Mutations in a minibinder against a DUF538 family protein

The target is a DUF538 family protein from Tracheophyta.

Target sequence: MADQDLKKDAVVWKGPESLKQAISLLEEFKLPGGLLPLEEVIEVGYVKATGYMWITTAKKIEHNFAKIKKLVSYSTSIHGFLSDKKIAKLQGVKAKELLIWAPVGQIMADADDAVKSVHFKSFAGITKTFPTEAFALGE

Starting 64-residue binder: NEKELIEMLVPALVRFLDALKKRGISPQNIENEEDADYLAQLKAKLGESPEGKKRFEEILKEYQ

Co-folded model of the target and the binder:
Amino acid sequence: MADQDLKKDAVVWKGPESLKQAISLLEEFKLPGGLLPLEEVIEVGYVKATGYMWITTAKKIEHNFAKIKKLVSYSTSIHGFLSDKKIAKLQGVKAKELLIWAPVGQIMADADDAVKSVHFKSFAGITKTFPTEAFALGE
Amino acid sequence: NEKELIEMLVPALVRFLDALKKRGISPQNIENEEDADYLAQLKAKLGESPEGKKRFEEILKEYQ
């Protein structure tokens, strides 16, 4: 997909305060705001018509989600498609699995409101399930 | 240890190659950058030993 076509009619926020816009978008789509514990954010873009979101940062970071002891890396270029309780076609996010970094292609919140879980789906269709509180802001 | 690493990574390699096959993607022609990088990491990690390298090559050959 051509980059210009994906970003057509986007709203763009620039500077470090733009991270709060990305968090607000996650929460609007019923995803935990702590899924993106990013630093040094340069810009966030969002296309309402398609749900396409991109985030540019100055540095790749690695974040340990302490409650699940899972190391996740975030590239300087992250993008995917937001919809209700879901980020699809996600790129720029990898989880450390068995000493290697597996790309995360989709994140979904639990559709069953009685059980609050977040599901990480890799390239292979393999899903790992974690409690939502592991991804609260500040975790 | 080397033996434990091989025993953990071989199933990961098989799952990855099976997933590629189900999507009609040849391991020799992976267009997605993140998928190609993951295969490269498996190759590098298994290839840290002669036995791991041999296992990687044997398994990959079955998906050609």

All structures and binding changes described here are computed, and none is confirmed by measurement.

The first mutant carries p.Phe16Leu and p.Tyr38Arg. In the starting binder, the initial template, Phe16 (helix 1) rests against target Phe123, while Tyr38 (helix 2) spans target Ile100, Trp101, Ala102, Pro103 and Phe123. Following these mutations, the binder is predicted to bind much more weakly. No reliable complex emerges; trading aromatic rings for a smaller side chain and a charge probably suits this nonpolar patch poorly.

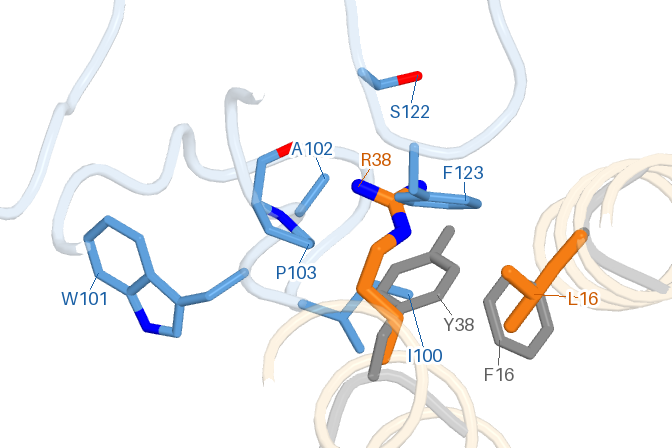
Mutations p.Tyr38Arg and p.Phe16Leu, overlaid on the template's pose near target Ile100 to Pro103 and Phe123, with old side chains gray, new ones orange and target residues blue. Dashes in these pictures mark polar contacts in a single prediction; the text counts only contacts that most of the models share.

Next, p.Tyr38Arg is paired with p.Leu42Phe, at a helix 2 leucine that meets target Ile100. The predicted affinity is severely compromised. The binder again cannot be placed reliably. The shared arginine falls under suspicion, although phenylalanine might also crowd the interface.

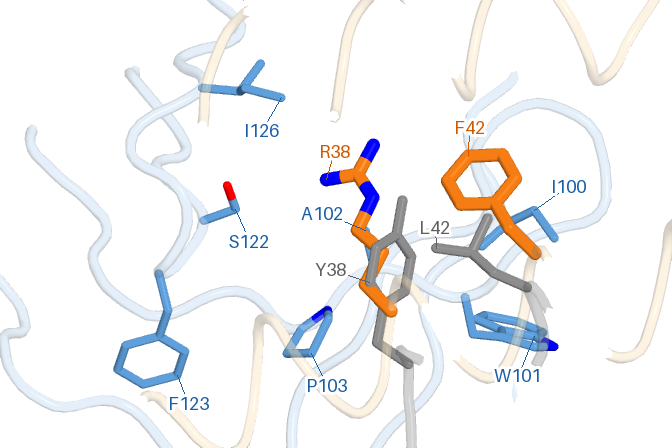
Mutations p.Tyr38Arg and p.Leu42Phe beside target Ile100 to Pro103 and Phe123.

Mutations p.Arg15Met and p.Lys45Glu alter a helix 1 contact with target Ile126 and a helix 2 contact with target Leu99 and Ile100. This mutant is predicted to bind less avidly than the template. Its pose is uncertain, but glutamate's shorter hydrocarbon stem may cover the nonpolar residues less well than lysine's.

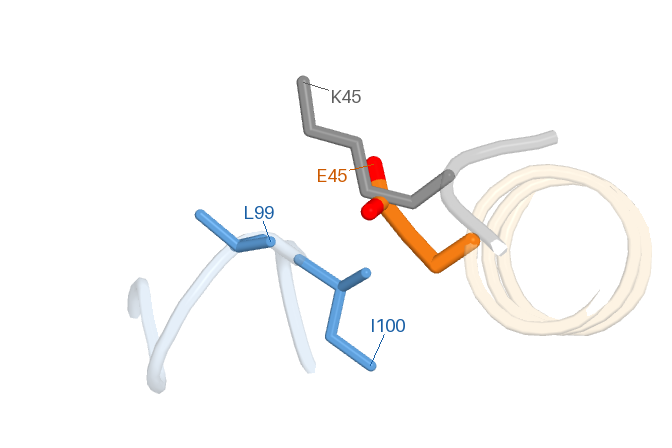
Mutation p.Lys45Glu beside target Leu99 and Ile100.

Mutations p.Tyr38Ile and p.Lys45Ile replace two helix 2 residues that both touch target Ile100. Compared with the template, they produce looser predicted binding. The new contacts are unresolved. Isoleucine is hydrophobic, but short and branched, and may lack the reach of either original residue.

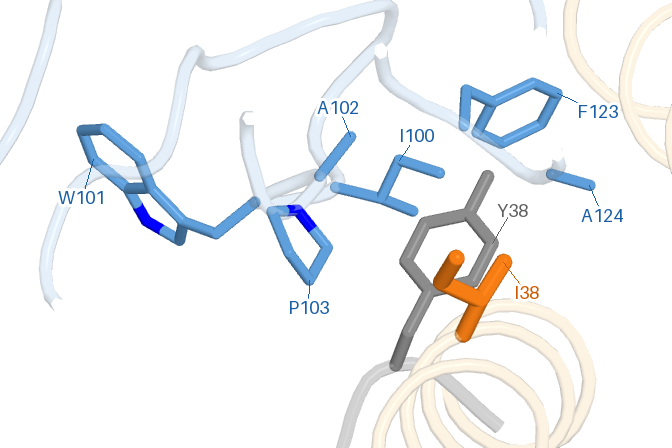
Mutation p.Tyr38Ile beside target Ile100 to Pro103 and Phe123.

In p.Glu34Val with p.Lys45Tyr, the same lysine changes along with helix 2 Glu34, which lies against target Gln91, Lys94 and Pro103 and hydrogen-bonds to the backbone of target Gly92. The computed effect on binding is detrimental. No dependable pose results. Valine's side chain cannot hydrogen-bond, a plausible cost, though the tyrosine may contribute.

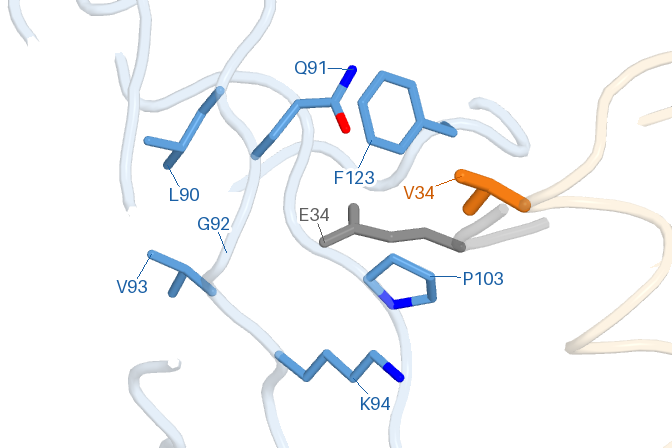
Mutation p.Glu34Val beside target Gln91, Gly92, Lys94 and Pro103.

Mutation p.Tyr38Ile returns with p.Gly47Ala, at a helix 2 glycine lacking any steady target contact. Predicted affinity is diminished versus the template. The pose is unresolved, but because Gly47 lies outside the interface, loss of the broad Tyr38 ring is the likelier cause.

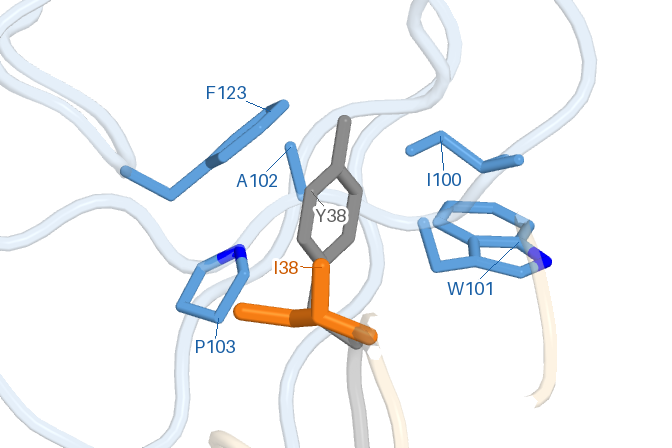
Mutation p.Tyr38Ile near target Ile100, Trp101, Ala102, Pro103 and Phe123.

Mutations p.Arg15Pro and p.Asp35Glu change the arginine against target Ile126 and a helix 2 aspartate that only grazes target Pro103 and Phe123. The binder is then expected to bind about as strongly as before. Pro15 merely brushes target Ala124 and Ile126, while the longer Glu35 reaches Phe123, so a loss and a gain may cancel. The template is kept.

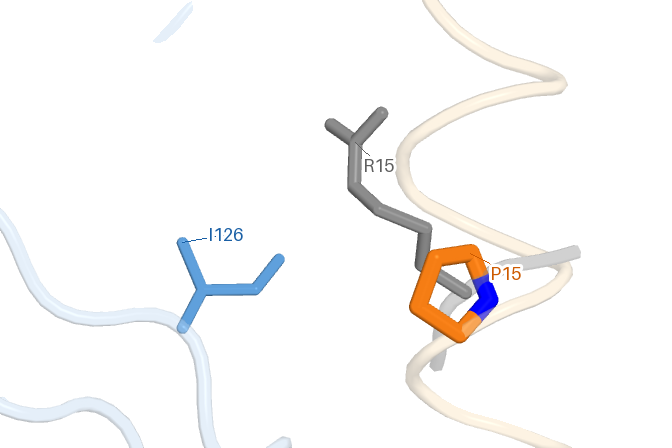
Mutation p.Arg15Pro beside target Ile126.

Mutations p.Phe16Lys and p.Gln41Glu affect the ring against target Phe123 and a helix 2 glutamine that contacts target Ile100 and Trp101, hydrogen-bonding to the latter's backbone. The predicted affinity is strongly compromised. No credible complex forms in the model. Both mutations bring charge to nonpolar surface, and glutamate also lacks glutamine's hydrogen-bond donor.

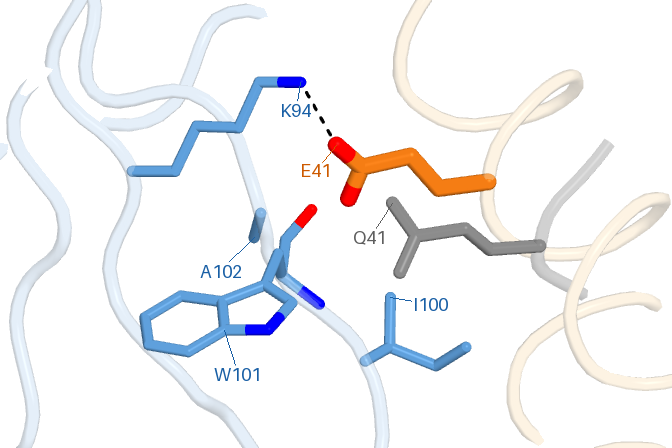
Mutation p.Gln41Glu beside target Lys94, Ile100 and Trp101.

Mutations p.Phe16Asn and p.Leu42Val shrink the residues facing target Phe123 and Ile100, respectively. The mutant is expected to bind less avidly than the template. Its placement is doubtful, but reduced hydrophobic coverage would fit this result and the other replacements of Phe16.

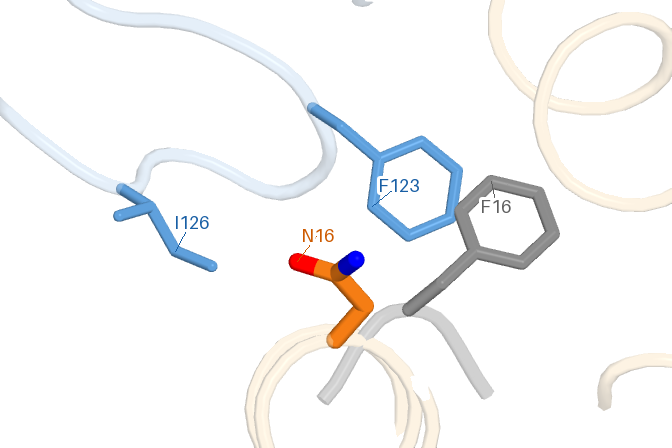
Mutation p.Phe16Asn beside target Phe123 and Ile126.

Mutations p.Leu9Lys and p.Tyr38Gln replace a helix 1 leucine in light contact with target Leu98 and Ile100, and the tyrosine spanning the nonpolar patch. Compared with the template, they produce far looser predicted binding. The pose is again unreliable. Charged, aliphatic and polar replacements of Tyr38 all accompany losses, suggesting that its ring matters, though none is tested alone.

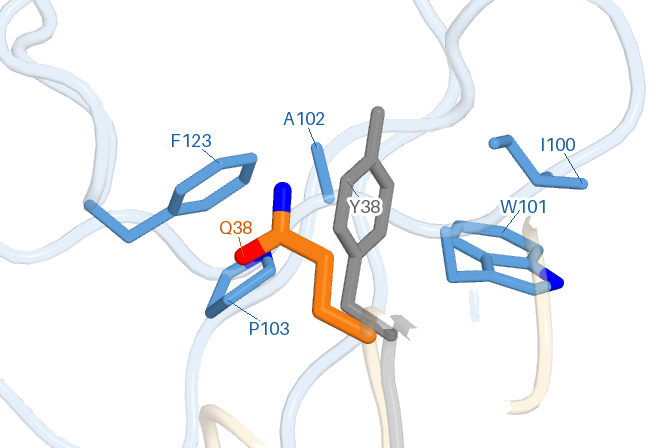
Mutation p.Tyr38Gln, overlaid on the template's pose near target Ile100 to Pro103 and Phe123.

Mutations p.Asp35Trp and p.Leu42Ile change the aspartate skirting target Pro103 and Phe123 and the leucine against target Ile100. The computed effect on binding is strongly favorable, and this mutant becomes the template. Trp35 settles against Phe123, whereas Ile42 only brushes Ile100. A large aromatic face replacing a charge beside the exposed phenylalanine is a plausible explanation, but the two mutations are not separated.

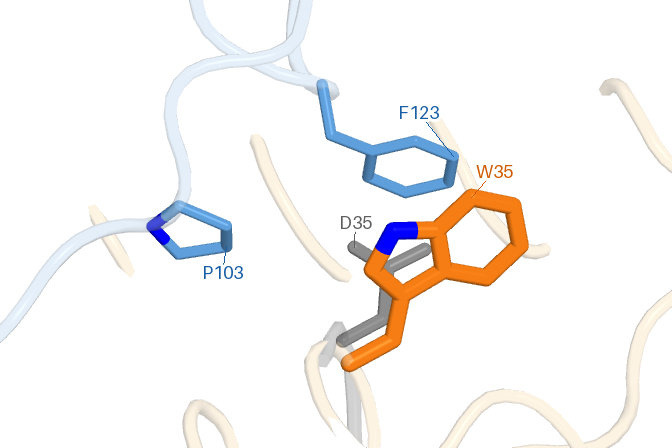
Mutation p.Asp35Trp beside target Pro103 and Phe123.

On this template, p.Ala19Phe enlarges a helix 1 residue touching target Phe123 and Ala124, and p.Glu34Leu replaces the glutamate bonded to target Gly92. Predicted affinity is greatly diminished. Leu34 keeps only the Pro103 contact, losing the hydrogen bond. Phe19 retains both partners, but binder Leu20 and Arg23 leave Phe123, while binder Tyr38 gains contact with it and Ile42 with target Ile100. The missing bond and crowding by Phe19 may both contribute.

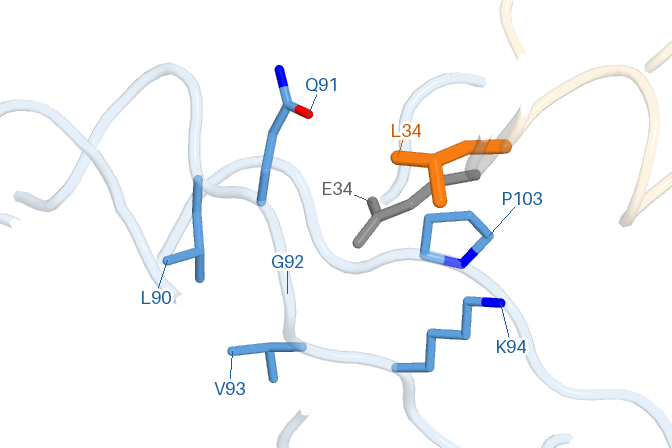
Mutation p.Glu34Leu beside target Gln91, Gly92, Lys94 and Pro103.

Mutations p.Gln41Arg and p.Lys45Ile replace the glutamine bonded to target Trp101 and the lysine lying on target Ile100. The binder is then predicted to bind much more weakly. Both new residues touch Ile100, but the Trp101 contact and hydrogen bond disappear, as does the salt bridge from binder Asp37 to target Lys94. Binder Leu5, Trp35 and Ile42 gain contacts with target Leu99, Pro103 and Ile100, respectively, which apparently cannot repay the lost polar interactions.

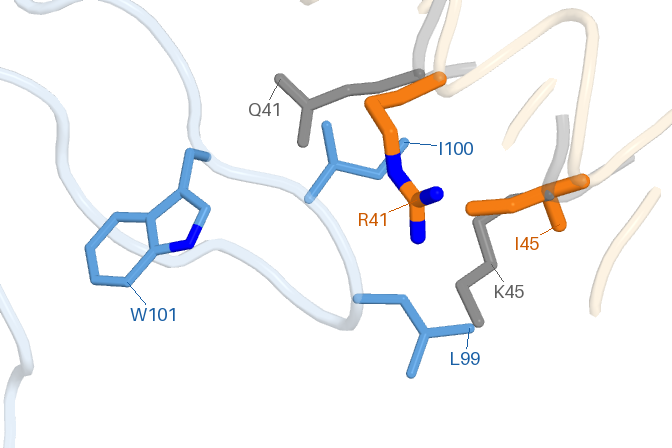
Mutations p.Gln41Arg and p.Lys45Ile beside target Leu99, Ile100 and Trp101.

Mutation p.Asn29Asp, at a loop position without steady target contact, accompanies p.Gln41Tyr at the glutamine bonded to target Trp101. The predicted affinity is severely compromised. No trustworthy pose is found. Tyrosine is probably too bulky to reproduce the amide's backbone hydrogen bond.

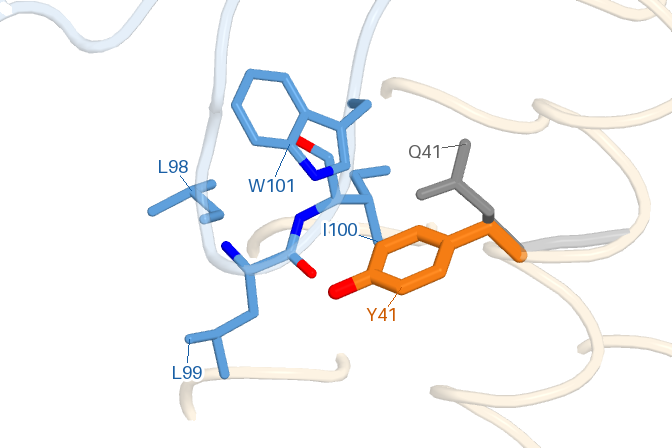
Mutation p.Gln41Tyr, overlaid on the template's pose near target Leu98 to Trp101.

Mutation p.Leu5Met, at a helix 1 residue grazing target Leu98, is combined with p.Gln41Leu at the same glutamine. This mutant is predicted to bind far less avidly than the template. Its contacts are unresolved. Leucine is close to glutamine in size but cannot hydrogen-bond through its side chain, so the amide itself appears important.

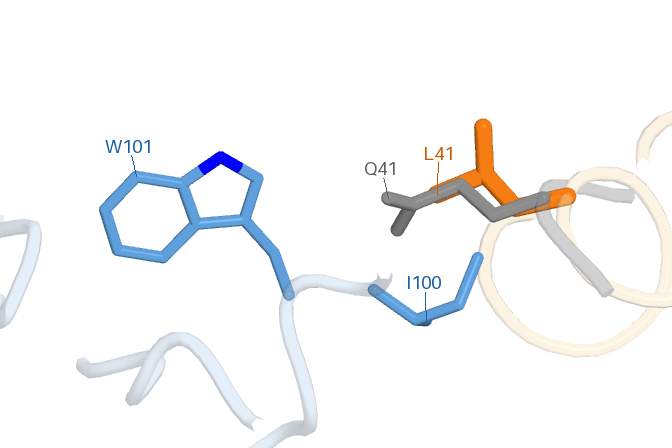
Mutation p.Gln41Leu beside target Ile100 and Trp101.

Mutations p.Arg23Glu and p.Asp37Glu change a helix 1 contact with target Phe123 and the helix 2 salt bridge to target Lys94. Compared with the template, they produce roughly equivalent predicted binding and are not adopted. Both interactions persist, suggesting that charge matters little at binder position 23 and that either acid serves at 37.

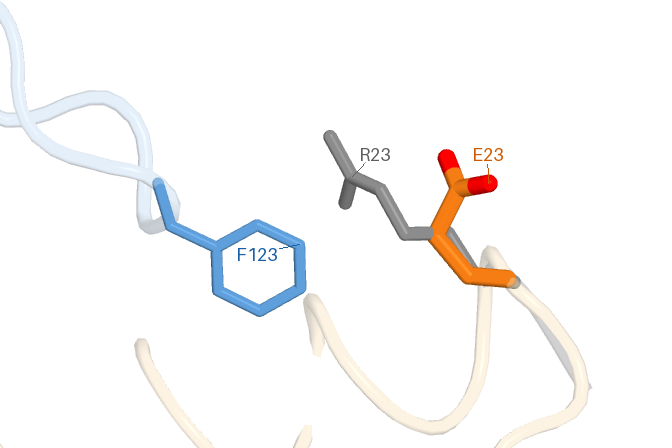
Mutation p.Arg23Glu beside target Phe123.

Mutations p.Leu9Met and p.Arg23Lys replace residues now resting on target Ile100 and Phe123, respectively. The computed effect on binding is about neutral, so the template stands. Both contacts survive, while binder Met8 gains contact with target Leu99 and Ile42 with Ile100. These conservative replacements presumably offer much the same surface.

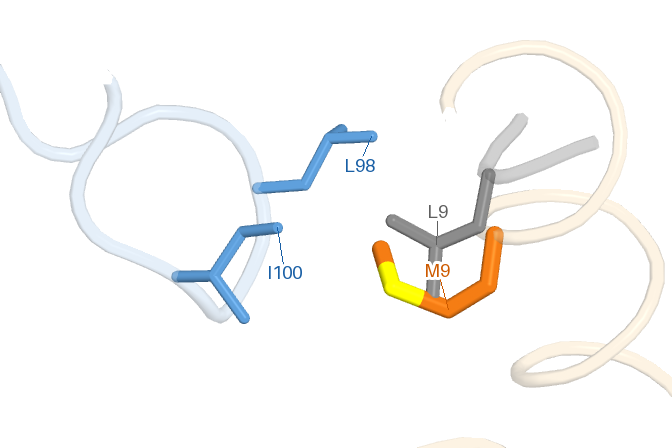
Mutation p.Leu9Met beside target Leu98 and Ile100.

Mutations p.Pro11Asn and p.Arg15Lys both fall in helix 1, where Pro11 has no steady target contact and Arg15 touches target Ile126. Predicted affinity is improved over the template, and the pair is adopted. Asn11 stays clear of the target, Lys15 keeps Ile126, and binder Leu5 and Leu9 now lie against target Leu98. Removing proline may let the helix seat better, although the lysine's share is unknown.

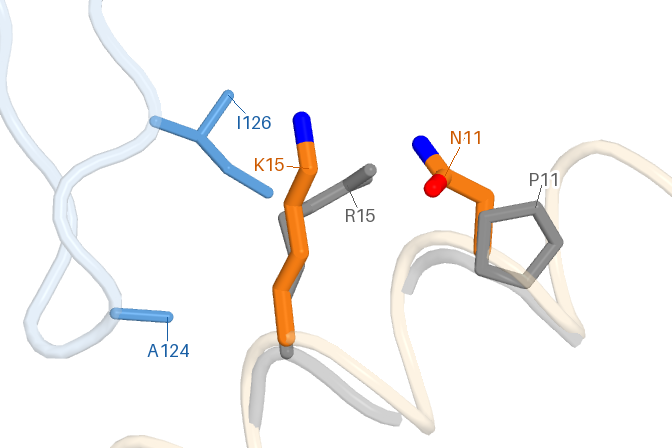
Mutations p.Arg15Lys and p.Pro11Asn near target Ala124 and Ile126.

This mutant, carrying p.Pro11Asn, p.Arg15Lys, p.Asp35Trp and p.Leu42Ile, is the best overall, with a confidently modelled interface and far stronger predicted binding than the starting design.

Final sequence: NEKELIEMLVNALVKFLDALKKRGISPQNIENEEWADYLAQIKAKLGESPEGKKRFEEILKEYQ

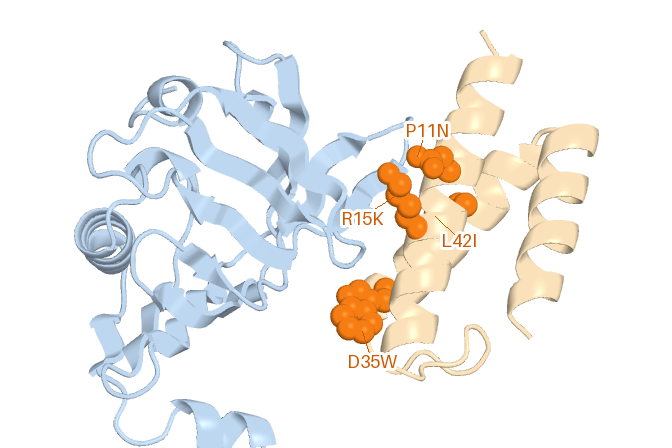
The whole final complex, with the target pale blue, the binder pale orange and side chains differing from the start as orange spheres.

The predictions favor a binder that covers the target's nonpolar surface while keeping its polar anchors. Aromatic binder residues suit the center: Phe16 and Trp35 against target Phe123, alongside Ala19 and Leu20, and Tyr38 across target Ile100, Ala102 and Pro103. Binder Leu5, Met8 and Leu9 supply hydrophobic cover for target Leu98, while the long stems of Lys15 and Lys45 reach target Ile126 and the Leu99–Ile100 pair, respectively. The favored anchors are binder Gln41 to the target Trp101 backbone, Glu34 to the target Gly92 backbone, and an acid at 37 for target Lys94. Binder position 23 tolerates either charge.

Because every mutant carries two mutations, these preferences are inferences. The predictions argue against removing the rings at binder positions 16 and 38, replacing Gln41, or making position 34 hydrophobic, and more tentatively against replacing Lys45, enlarging Ala19 or keeping proline at 11.